Target, a methyltransferase domain protein from Thomasclavelia: MLFIEYTYNQFCPNAKILDIGCGDGTIWLNNQNKISNNISITLADISLKMLEECQNNTQHLPQIKTIEEADCYYLPYLDKSFDVVIANHVFMYFDDLPKALQEINRILKDDGIL

Starting antibody Fv: VH: DVQLQESGPSLVKPSQTLSLTCSVTGDPITLSTWSWIRKFPGNRLEYMGFVNGEGDTYYNPSLKSRISITRDTSKNQYYLDLNSVTTEDTATYYCANLHRGYWGQGTLVTVSA VL: DIVLTQSPATLSVTPGNSVSLSCRASQSVSKILHWYQQKSHESPRLLIKYATTLESGIPSRFSGSGSGTDFTLSINSVETEDFGMYFCQQRYSRPDTFGGGTKLEIK

A model of the two together, with the target as the first chain:
């Protein structure tokens, strides 16, 4: 919740955001009025079933550019490609937290925020 | 059920471009990351690269100057182009979703004059 | 690139006996090591993810162990359908790499 409001008010209008473990996307749906028009959001989860619900809940939001499955130990993104990575309530599921954080750090821009 | 099927020519001449198609059924290719892997004679496997749900690509550095992976989301297909092939590129080529553990049946491509 | 060395290259076994297949990495890959089976004229079949997690639909006679550089695939009471090639794969460091394979054959 606070991260969405912070992102809306604090980052550049063209920020690229990754939400890892997005679930059904409800946090974005419930806060749709607070989302900047110019930001690009990638929603990722390891569960295809959750991503189907996520697509249904968020497909009307133009800021949601991609909804895809992704493994936190092998994120399919280029180095330094995101301004913000959101990982709410997912760290307790990682058997190898250092590797997951290494991947997140790899894809964050030098001034990016986790 | 997700299914992947490779198609393309089985014979390519040296110095030409090897071009293959992977047709995906069951899920949109925009929902996941899709790879190309090849198996040489003698059972050596080499990871070639991927295209992700956003359309961005990763290429094995050993192939980076020669490889291109593209996609057509309206056909639910993704493609491999390997330029300037030699006989050492003779292999069985697989498309795969490594996250799900799904592989195509493979297509043998022979590079020969 | 991380080199995965599989041993033995060929393993002959009588059905009903148990076997272990080795995969050794040239540097640590943590637990990010996967095992595949490939029978003649078939595509690879994922058996084990993350060194130890058995994939859905894979018989419980298959198990995996190890972390870091030394990994083992075990088959308890080999059945005739288990003969074929077995490969390990690491996805810890790019590019992904595969082992050279172990052929499991009937004795």
């Amino acid at each position: 919740m606070l991260f969405i409001e912070y992102t809306y008010n604090q980052f550049c209008p063209n920020a690229k955001i990754l939400d890892i473990g997005c679930g059904d996307g409800t946090i974005w749906l419930n806060n749709q009025n607070k989302i900047s028009n110019n930001i690009s959001i990638t929603l990722a989860d390891i569960s295809l079933k959750m991503l189907e619900e996520c697509q249904n809940n968020t497909q009307h939001l133009p800021q949601i550019k991609t909804i895809e499955e992704a493994d936190c130990y092998y994120l399919p993104y280029l180095d330094k490609s995101f301004d913000v990575v959101i990982a709410n309530h997912v760290f307790m599921y990682f058997d190898d937290l250092p590797k997951a954080l290494q991947e997140i750090n790899r894809i964050l821009k030098d001034d990016g925020i986790l | 059920d997700v299914q992947l099927q490779e198609s393309g020519p089985s014979l390519v001449k040296p110095s030409q471009t090897l071009s293959l198609t992977c047709s995906v059924t069951g899920d949109p290719i925009t929902l996941s990351t899709w790879s190309w892997i090849r198996k040489f004679p003698g059972n050596r496997l080499e990871y070639m690269g991927f295209v992700n749900g956003e359309g961005d690509t990763y290429y094995n550095p050993s192939l980076k100057s020669r490889i291109s992976i593209t996609r057509d989301t309206s056909k639910n297909q993704y493609y491999l182009d390997l330029n300037s092939v030699t006989t050492e590129d003779t292999a069985t080529y697989y498309c795969a979703n490594l996250h799900r553990g799904y592989w195509g049946q493979g297509t043998l491509v022979t590079v020969s004059a | 690139d991380i080199v995965l060395t599989q041993s033995p290259a060929t393993l002959s076994v009588t059905p009903g006996n148990s076997v272990s297949l080795s995969c050794r990495a040239s540097q640590s890959v943590s637990k990010i090591l996967h095992w595949y089976q490939q029978k003649s004229h078939e595509s690879p079949r994922l058996l084990i993810k993350y060194a130890t997690t058995l994939e859905s639909g894979i018989p419980s006679r298959f198990s995996g162990s190890g972390s870091g550089t030394d990994f083992t695939l075990s088959i308890n009471s080999v059945e005739t359908e288990d003969f074929g090639m077995y490969f390990c794969q690491q996805r810890y460091s790019r590019p992904d790499t595969f082992g050279g394979g172990t052929k499991l054959e009937i004795k």

The site spans a target strand (T66 to E69) and the following loop, including D71, Y73, Y74 and P76, with helical residues such as L51, Q55 and K99 nearby. The heavy chain covers the strand and P76, while the light chain meets Y73, Y74 and K99. Numbering is sequential along each chain. All structures and binding effects here are computed, and none is measured.

## Design 1

The edits are G to S at heavy-chain position 53 and R to T at light-chain position 94. The glycine backbone hydrogen-bonds to target E68. The arginine rests on target Y74 and bonds to the L75 backbone, close to the like-charged R106.

Predicted binding is weaker than for the starting design, which stays. No reliable pose emerges, so neither edit can be singled out.

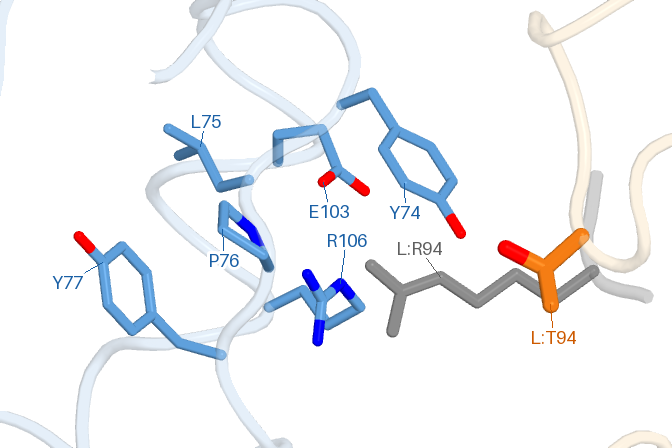
Light-chain R to T at position 94 near target Y74, L75 and R106, with the old side chain gray, the new one orange and target residues blue. Throughout, dashed lines are the polar contacts of just the one model drawn; some don't hold up in repeat predictions, and the text doesn't count them.

## Design 2

The heavy chain takes F to Y at position 50 and G to R at position 53. The phenylalanine lies against target Y74 and P76, and the glycine bonds to target E68.

This design ranks far worse than the start, and its placement is uncertain. An added hydroxyl or a long side chain replacing glycine could crowd the interface.

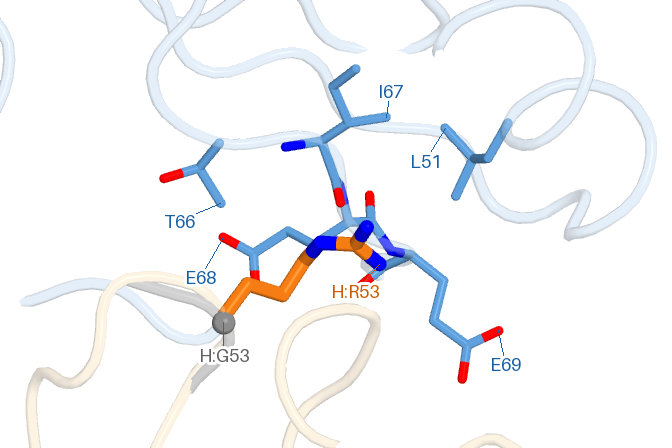
Heavy-chain G to R at position 53, laid onto the earlier pose, with target L51 and T66 to E69.

## Design 3

S to D at heavy-chain position 32 comes with D to F at light-chain position 96. The serine touches and hydrogen-bonds to target E69, and the original aspartate does the same with target Y74.

The pair is predicted to weaken binding greatly and is dropped. The new contacts cannot be read reliably, although repulsion between heavy-chain D32 and target E69 is a plausible contributor.

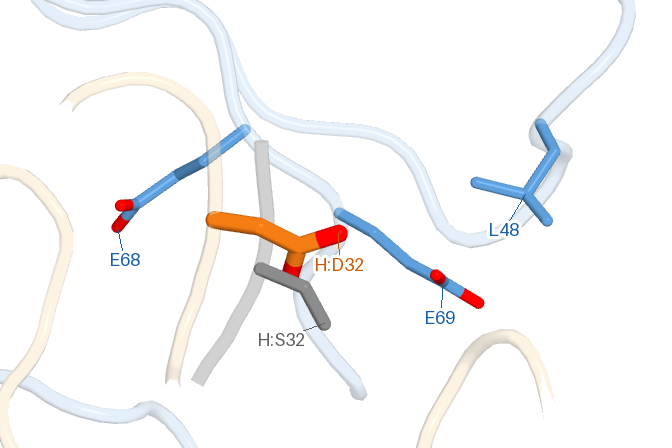
Heavy-chain S to D at position 32, with target L48, E68 and E69.

## Design 4

The edits are L to K at heavy-chain position 31 and R to S at light-chain position 91. The leucine pairs backbone to backbone with target E69, while the arginine lies against target Y74 and hydrogen-bonds to it.

The result is a poorer predicted binder than the start. Heavy-chain K31 keeps the backbone bond and adds a hydrogen bond to target Q55, while light-chain S91 touches target Y74 without bonding. Serine may be too small to cover that ring well, but the two effects are not separated.

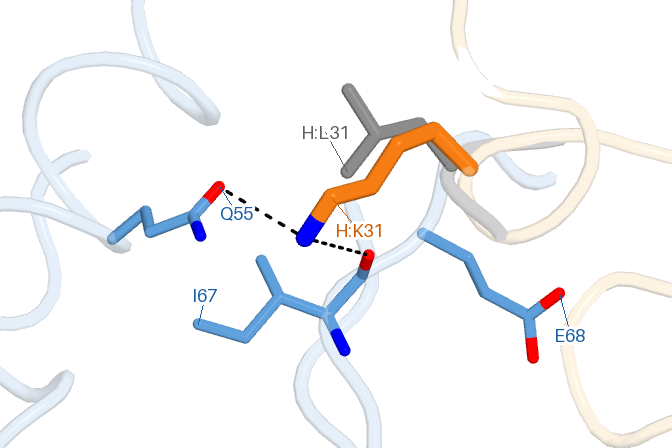
Heavy-chain L to K at position 31, with target Q55, I67 and E68.

## Design 5

The heavy chain takes L to N at position 31 and G to Q at position 53. Both old residues hydrogen-bond through their backbones, to target E69 and E68 respectively.

This design ranks worse than the start and has no dependable pose. Three replacements of the glycine have now accompanied losses, suggesting little room beside the strand, though each comes with another edit.

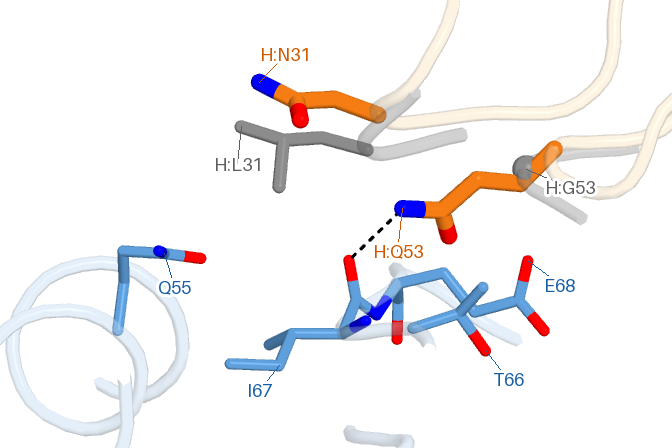
Heavy-chain G to Q at position 53 and L to N at position 31, with target Q55 and T66 to E68.

## Design 6

S to N at position 32 joins R to Y at position 100, both in the heavy chain. The serine hydrogen-bonds to target E69, and the arginine lies along target L48 and E69.

Together they are predicted to be deleterious, and neither is kept. The arrangement is unresolved, but acidic target E69 may prefer a small hydrogen-bond donor and a positive charge beside it.

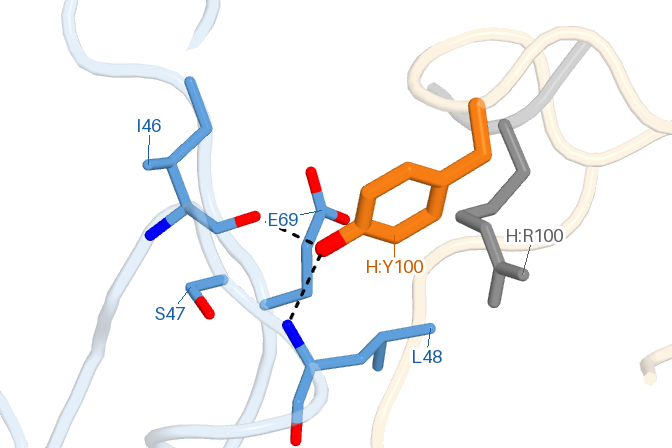
Heavy-chain R to Y at position 100, with target I46, L48 and E69.

## Design 7

The single edit is F to I at heavy-chain position 50, whose ring contacts target Y74 and P76.

Predicted binding is weaker than at the start. No trustworthy pose shows why, but a branched side chain probably cannot reproduce the flat face that an aromatic ring offers to proline.

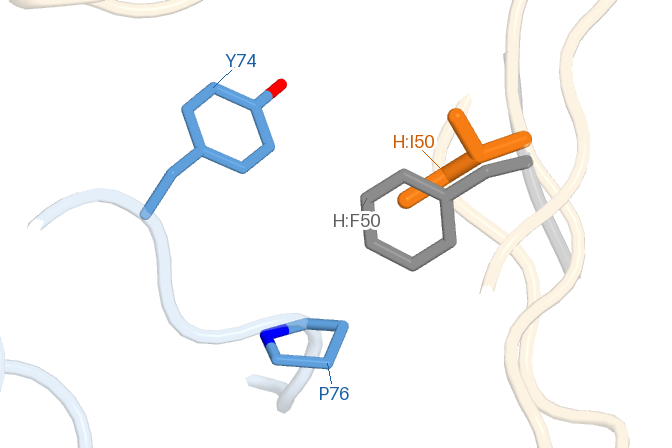
Heavy-chain F to I at position 50, with target Y74 and P76.

## Design 8

F to V at heavy-chain position 50 replaces the same ring beside target Y74 and P76.

This is a much poorer predicted binder, so the start remains the best design so far. The pose is again uncertain. Valine is one carbon smaller than isoleucine, and the larger loss fits a need to fill this space.

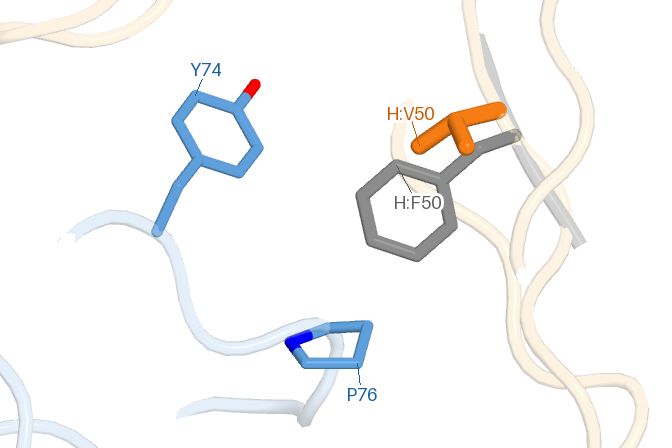
Heavy-chain F to V at position 50, with target Y74 and P76.

## Design 9

The single edit is H to Y at heavy-chain position 99, where histidine touches target I46 and E69.

It is predicted to strengthen binding, giving the new best design so far. The tyrosine lies across target E69, A70 and D71 and hydrogen-bonds to the Y74 backbone. Its longer reach into the loop likely outweighs the packing lost elsewhere, by heavy-chain S32 and R100 on target E69 and by light-chain D96 on target Y74.

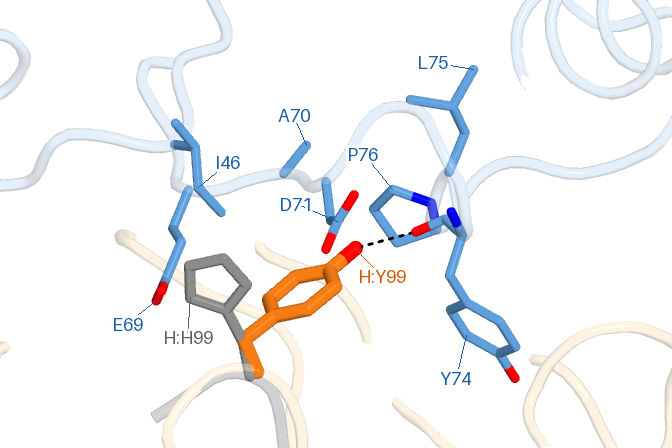
Heavy-chain H to Y at position 99, with target I46, E69 to D71 and Y74.

## Design 10

The edits are Y to R at heavy-chain position 99 and Y to R at light-chain position 92. The first tyrosine spans target E69 to D71 and bonds to the Y74 backbone. The second leans on target K99 and bonds to it through its own backbone.

Predicted binding is far weaker than for design 9, with no settled pose. Losing the ring against the loop could be responsible, as could placing a positive charge beside target K99.

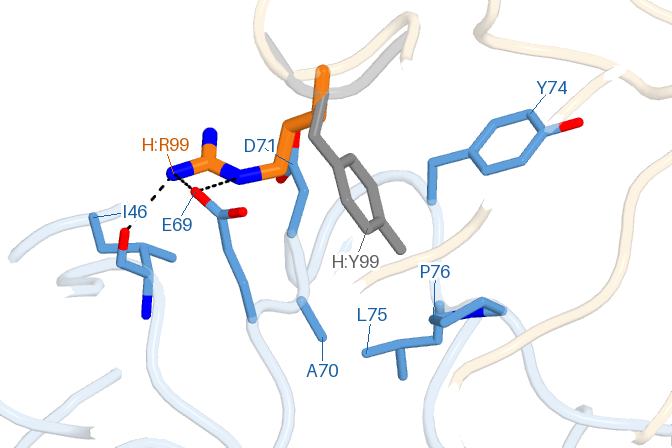
Heavy-chain Y to R at position 99, with target E69 to D71 and Y74.

## Design 11

Y to Q at heavy-chain position 99 comes with I to A at light-chain position 32. The tyrosine contacts target E69 to D71 and Y74, and the isoleucine sits against target Y73 and K99.

The design ranks worse than design 9, which stays. The glutamine touches only target E69, the alanine makes no consistent contact, and light-chain R94 loses a salt bridge to target E103. Both smaller side chains give up packing, which probably contributes.

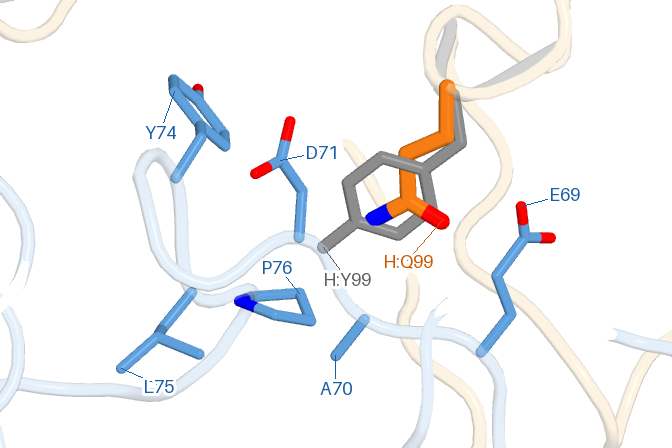
Heavy-chain Y to Q at position 99, with target E69 to D71 and Y74.

## Design 12

The heavy chain takes L to R at position 31 and E to I at position 54. The leucine pairs with the backbone of target E69. The glutamate forms a salt bridge with target K16, hydrogen-bonds to T42 and touches T66, but sits near acidic E68.

The pair is predicted to be beneficial relative to design 9, and both edits carry forward. The arginine keeps the backbone pairing, rests on target L51 and hydrogen-bonds to Q55 and the I67 backbone. The isoleucine settles against target T66 and Y77. The gain may come from arginine's reach, from relieving repulsion with target E68, or from both.

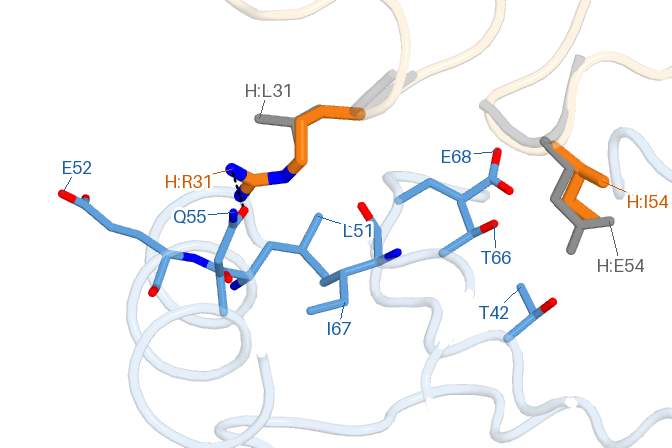
Heavy-chain E to I at position 54 and L to R at position 31, with target T42, L51, Q55 and T66 to E68.

## Design 13

The light chain takes S to R at position 30 and Y to H at position 92. The serine hydrogen-bonds to target D96, and the tyrosine holds target K99 through packing and a backbone bond.

Predicted binding is about unchanged, so design 12 remains the best design so far. The arginine forms a salt bridge with target D96, and the histidine preserves the tyrosine's contacts. The bridge may be worth little more than the hydrogen bond it replaces.

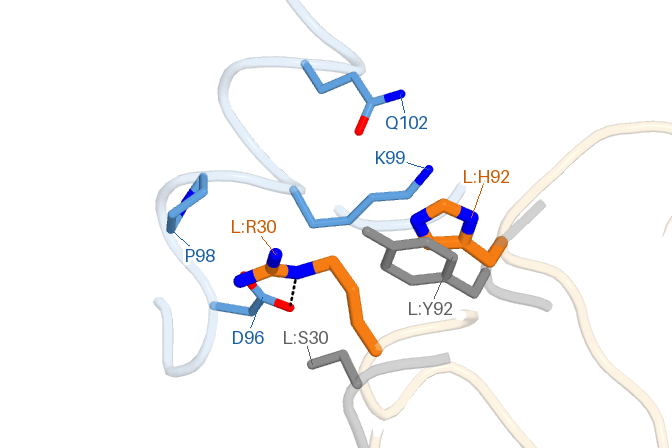
Light-chain Y to H at position 92 and S to R at position 30, with target D96, K99 and Q102.

## Design 14

The edits are N to T at heavy-chain position 97 and D to Y at light-chain position 96. The asparagine only grazes target E69, and the aspartate hydrogen-bonds to target Y74.

This design ranks better than design 12, and both edits are kept. The threonine has no lasting target contact and the tyrosine just brushes target Y74, so their own contacts do not explain the gain.

Their neighbors do shift. Heavy-chain I54 and L98 gain packing on target T42 and Y74 respectively, and heavy-chain Y99 bonds to the backbone of target D71. Target Y74 loses its hydrogen bonds with light-chain positions 91 and 96, and its packing with heavy-chain F50 and light-chain R94. The benefit may be indirect, through resettled binder loops.

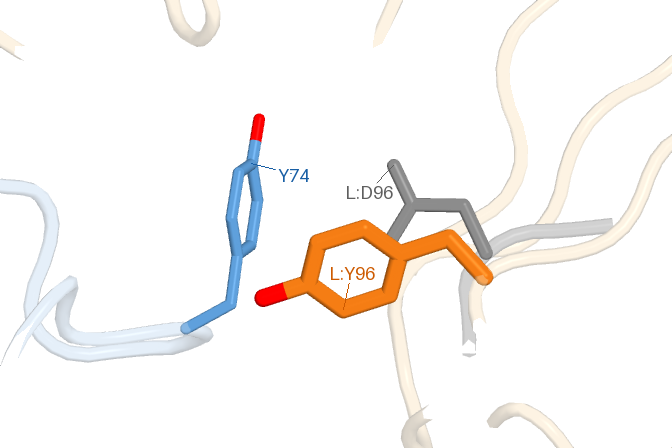
Light-chain D to Y at position 96, with target Y74.

## Design 15

T to L at heavy-chain position 57 comes with R to V at light-chain position 91. The threonine scarcely reaches target L78, and the arginine rests on target Y74.

The pair is predicted to be neutral, and design 14 stays. Each new residue repeats the old contact, though light-chain I32 loses touch with target Y74. In this background, light-chain position 91 seems to need packing more than charge.

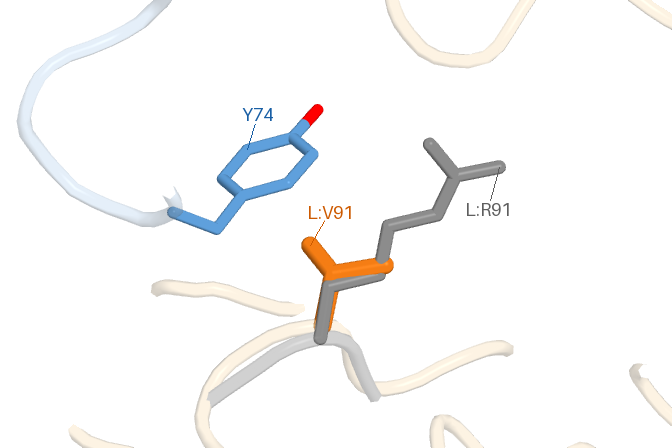
Light-chain R to V at position 91, with target Y74.

## The resulting design

Design 14 is the best overall and is a far better predicted binder than the start. It carries heavy-chain R31, I54, T97 and Y99, and light-chain Y96.

Its sequence: VH: DVQLQESGPSLVKPSQTLSLTCSVTGDPITRSTWSWIRKFPGNRLEYMGFVNGIGDTYYNPSLKSRISITRDTSKNQYYLDLNSVTTEDTATYYCATLYRGYWGQGTLVTVSA VL: DIVLTQSPATLSVTPGNSVSLSCRASQSVSKILHWYQQKSHESPRLLIKYATTLESGIPSRFSGSGSGTDFTLSINSVETEDFGMYFCQQRYSRPYTFGGGTKLEIK

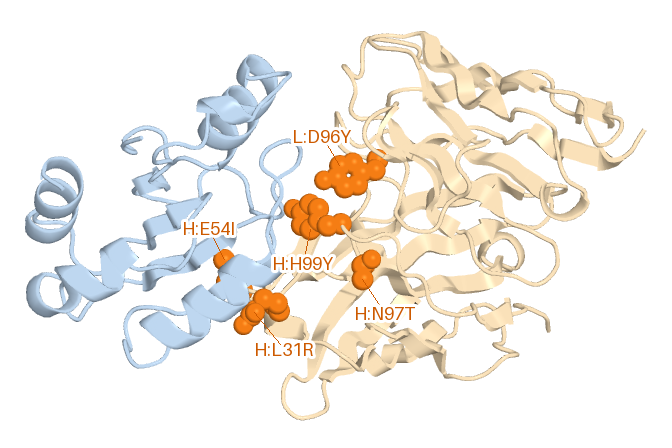
The whole final complex, with the target pale blue, the binder pale orange and side chains that differ from the start as orange spheres.

## What the target wants

The predictions favor aromatic rings against the target loop. Single edits support tyrosine at heavy-chain position 99, which ends up bonding to the backbone of target D71 and Y74, and phenylalanine at heavy-chain position 50, against target P76.

Evidence along the strand comes from paired edits. It favors heavy-chain arginine at 31 reaching target Q55, glycine at 53, hydrophobic isoleucine at 54, and serine at 32 with arginine at 100 beside target E69. The favored light chain covers target Y73, Y74 and K99 with its I32, Y50, R91 and Y92, and appears to tolerate valine at 91 or histidine at 92. Light-chain Y96 is supported only together with heavy-chain T97.

The predictions argue against smaller branched residues at heavy-chain position 50. Less certainly, they disfavor any side chain at heavy-chain 53, flexible polar replacements at heavy-chain 99, and like charges beside target E68, E69 or K99.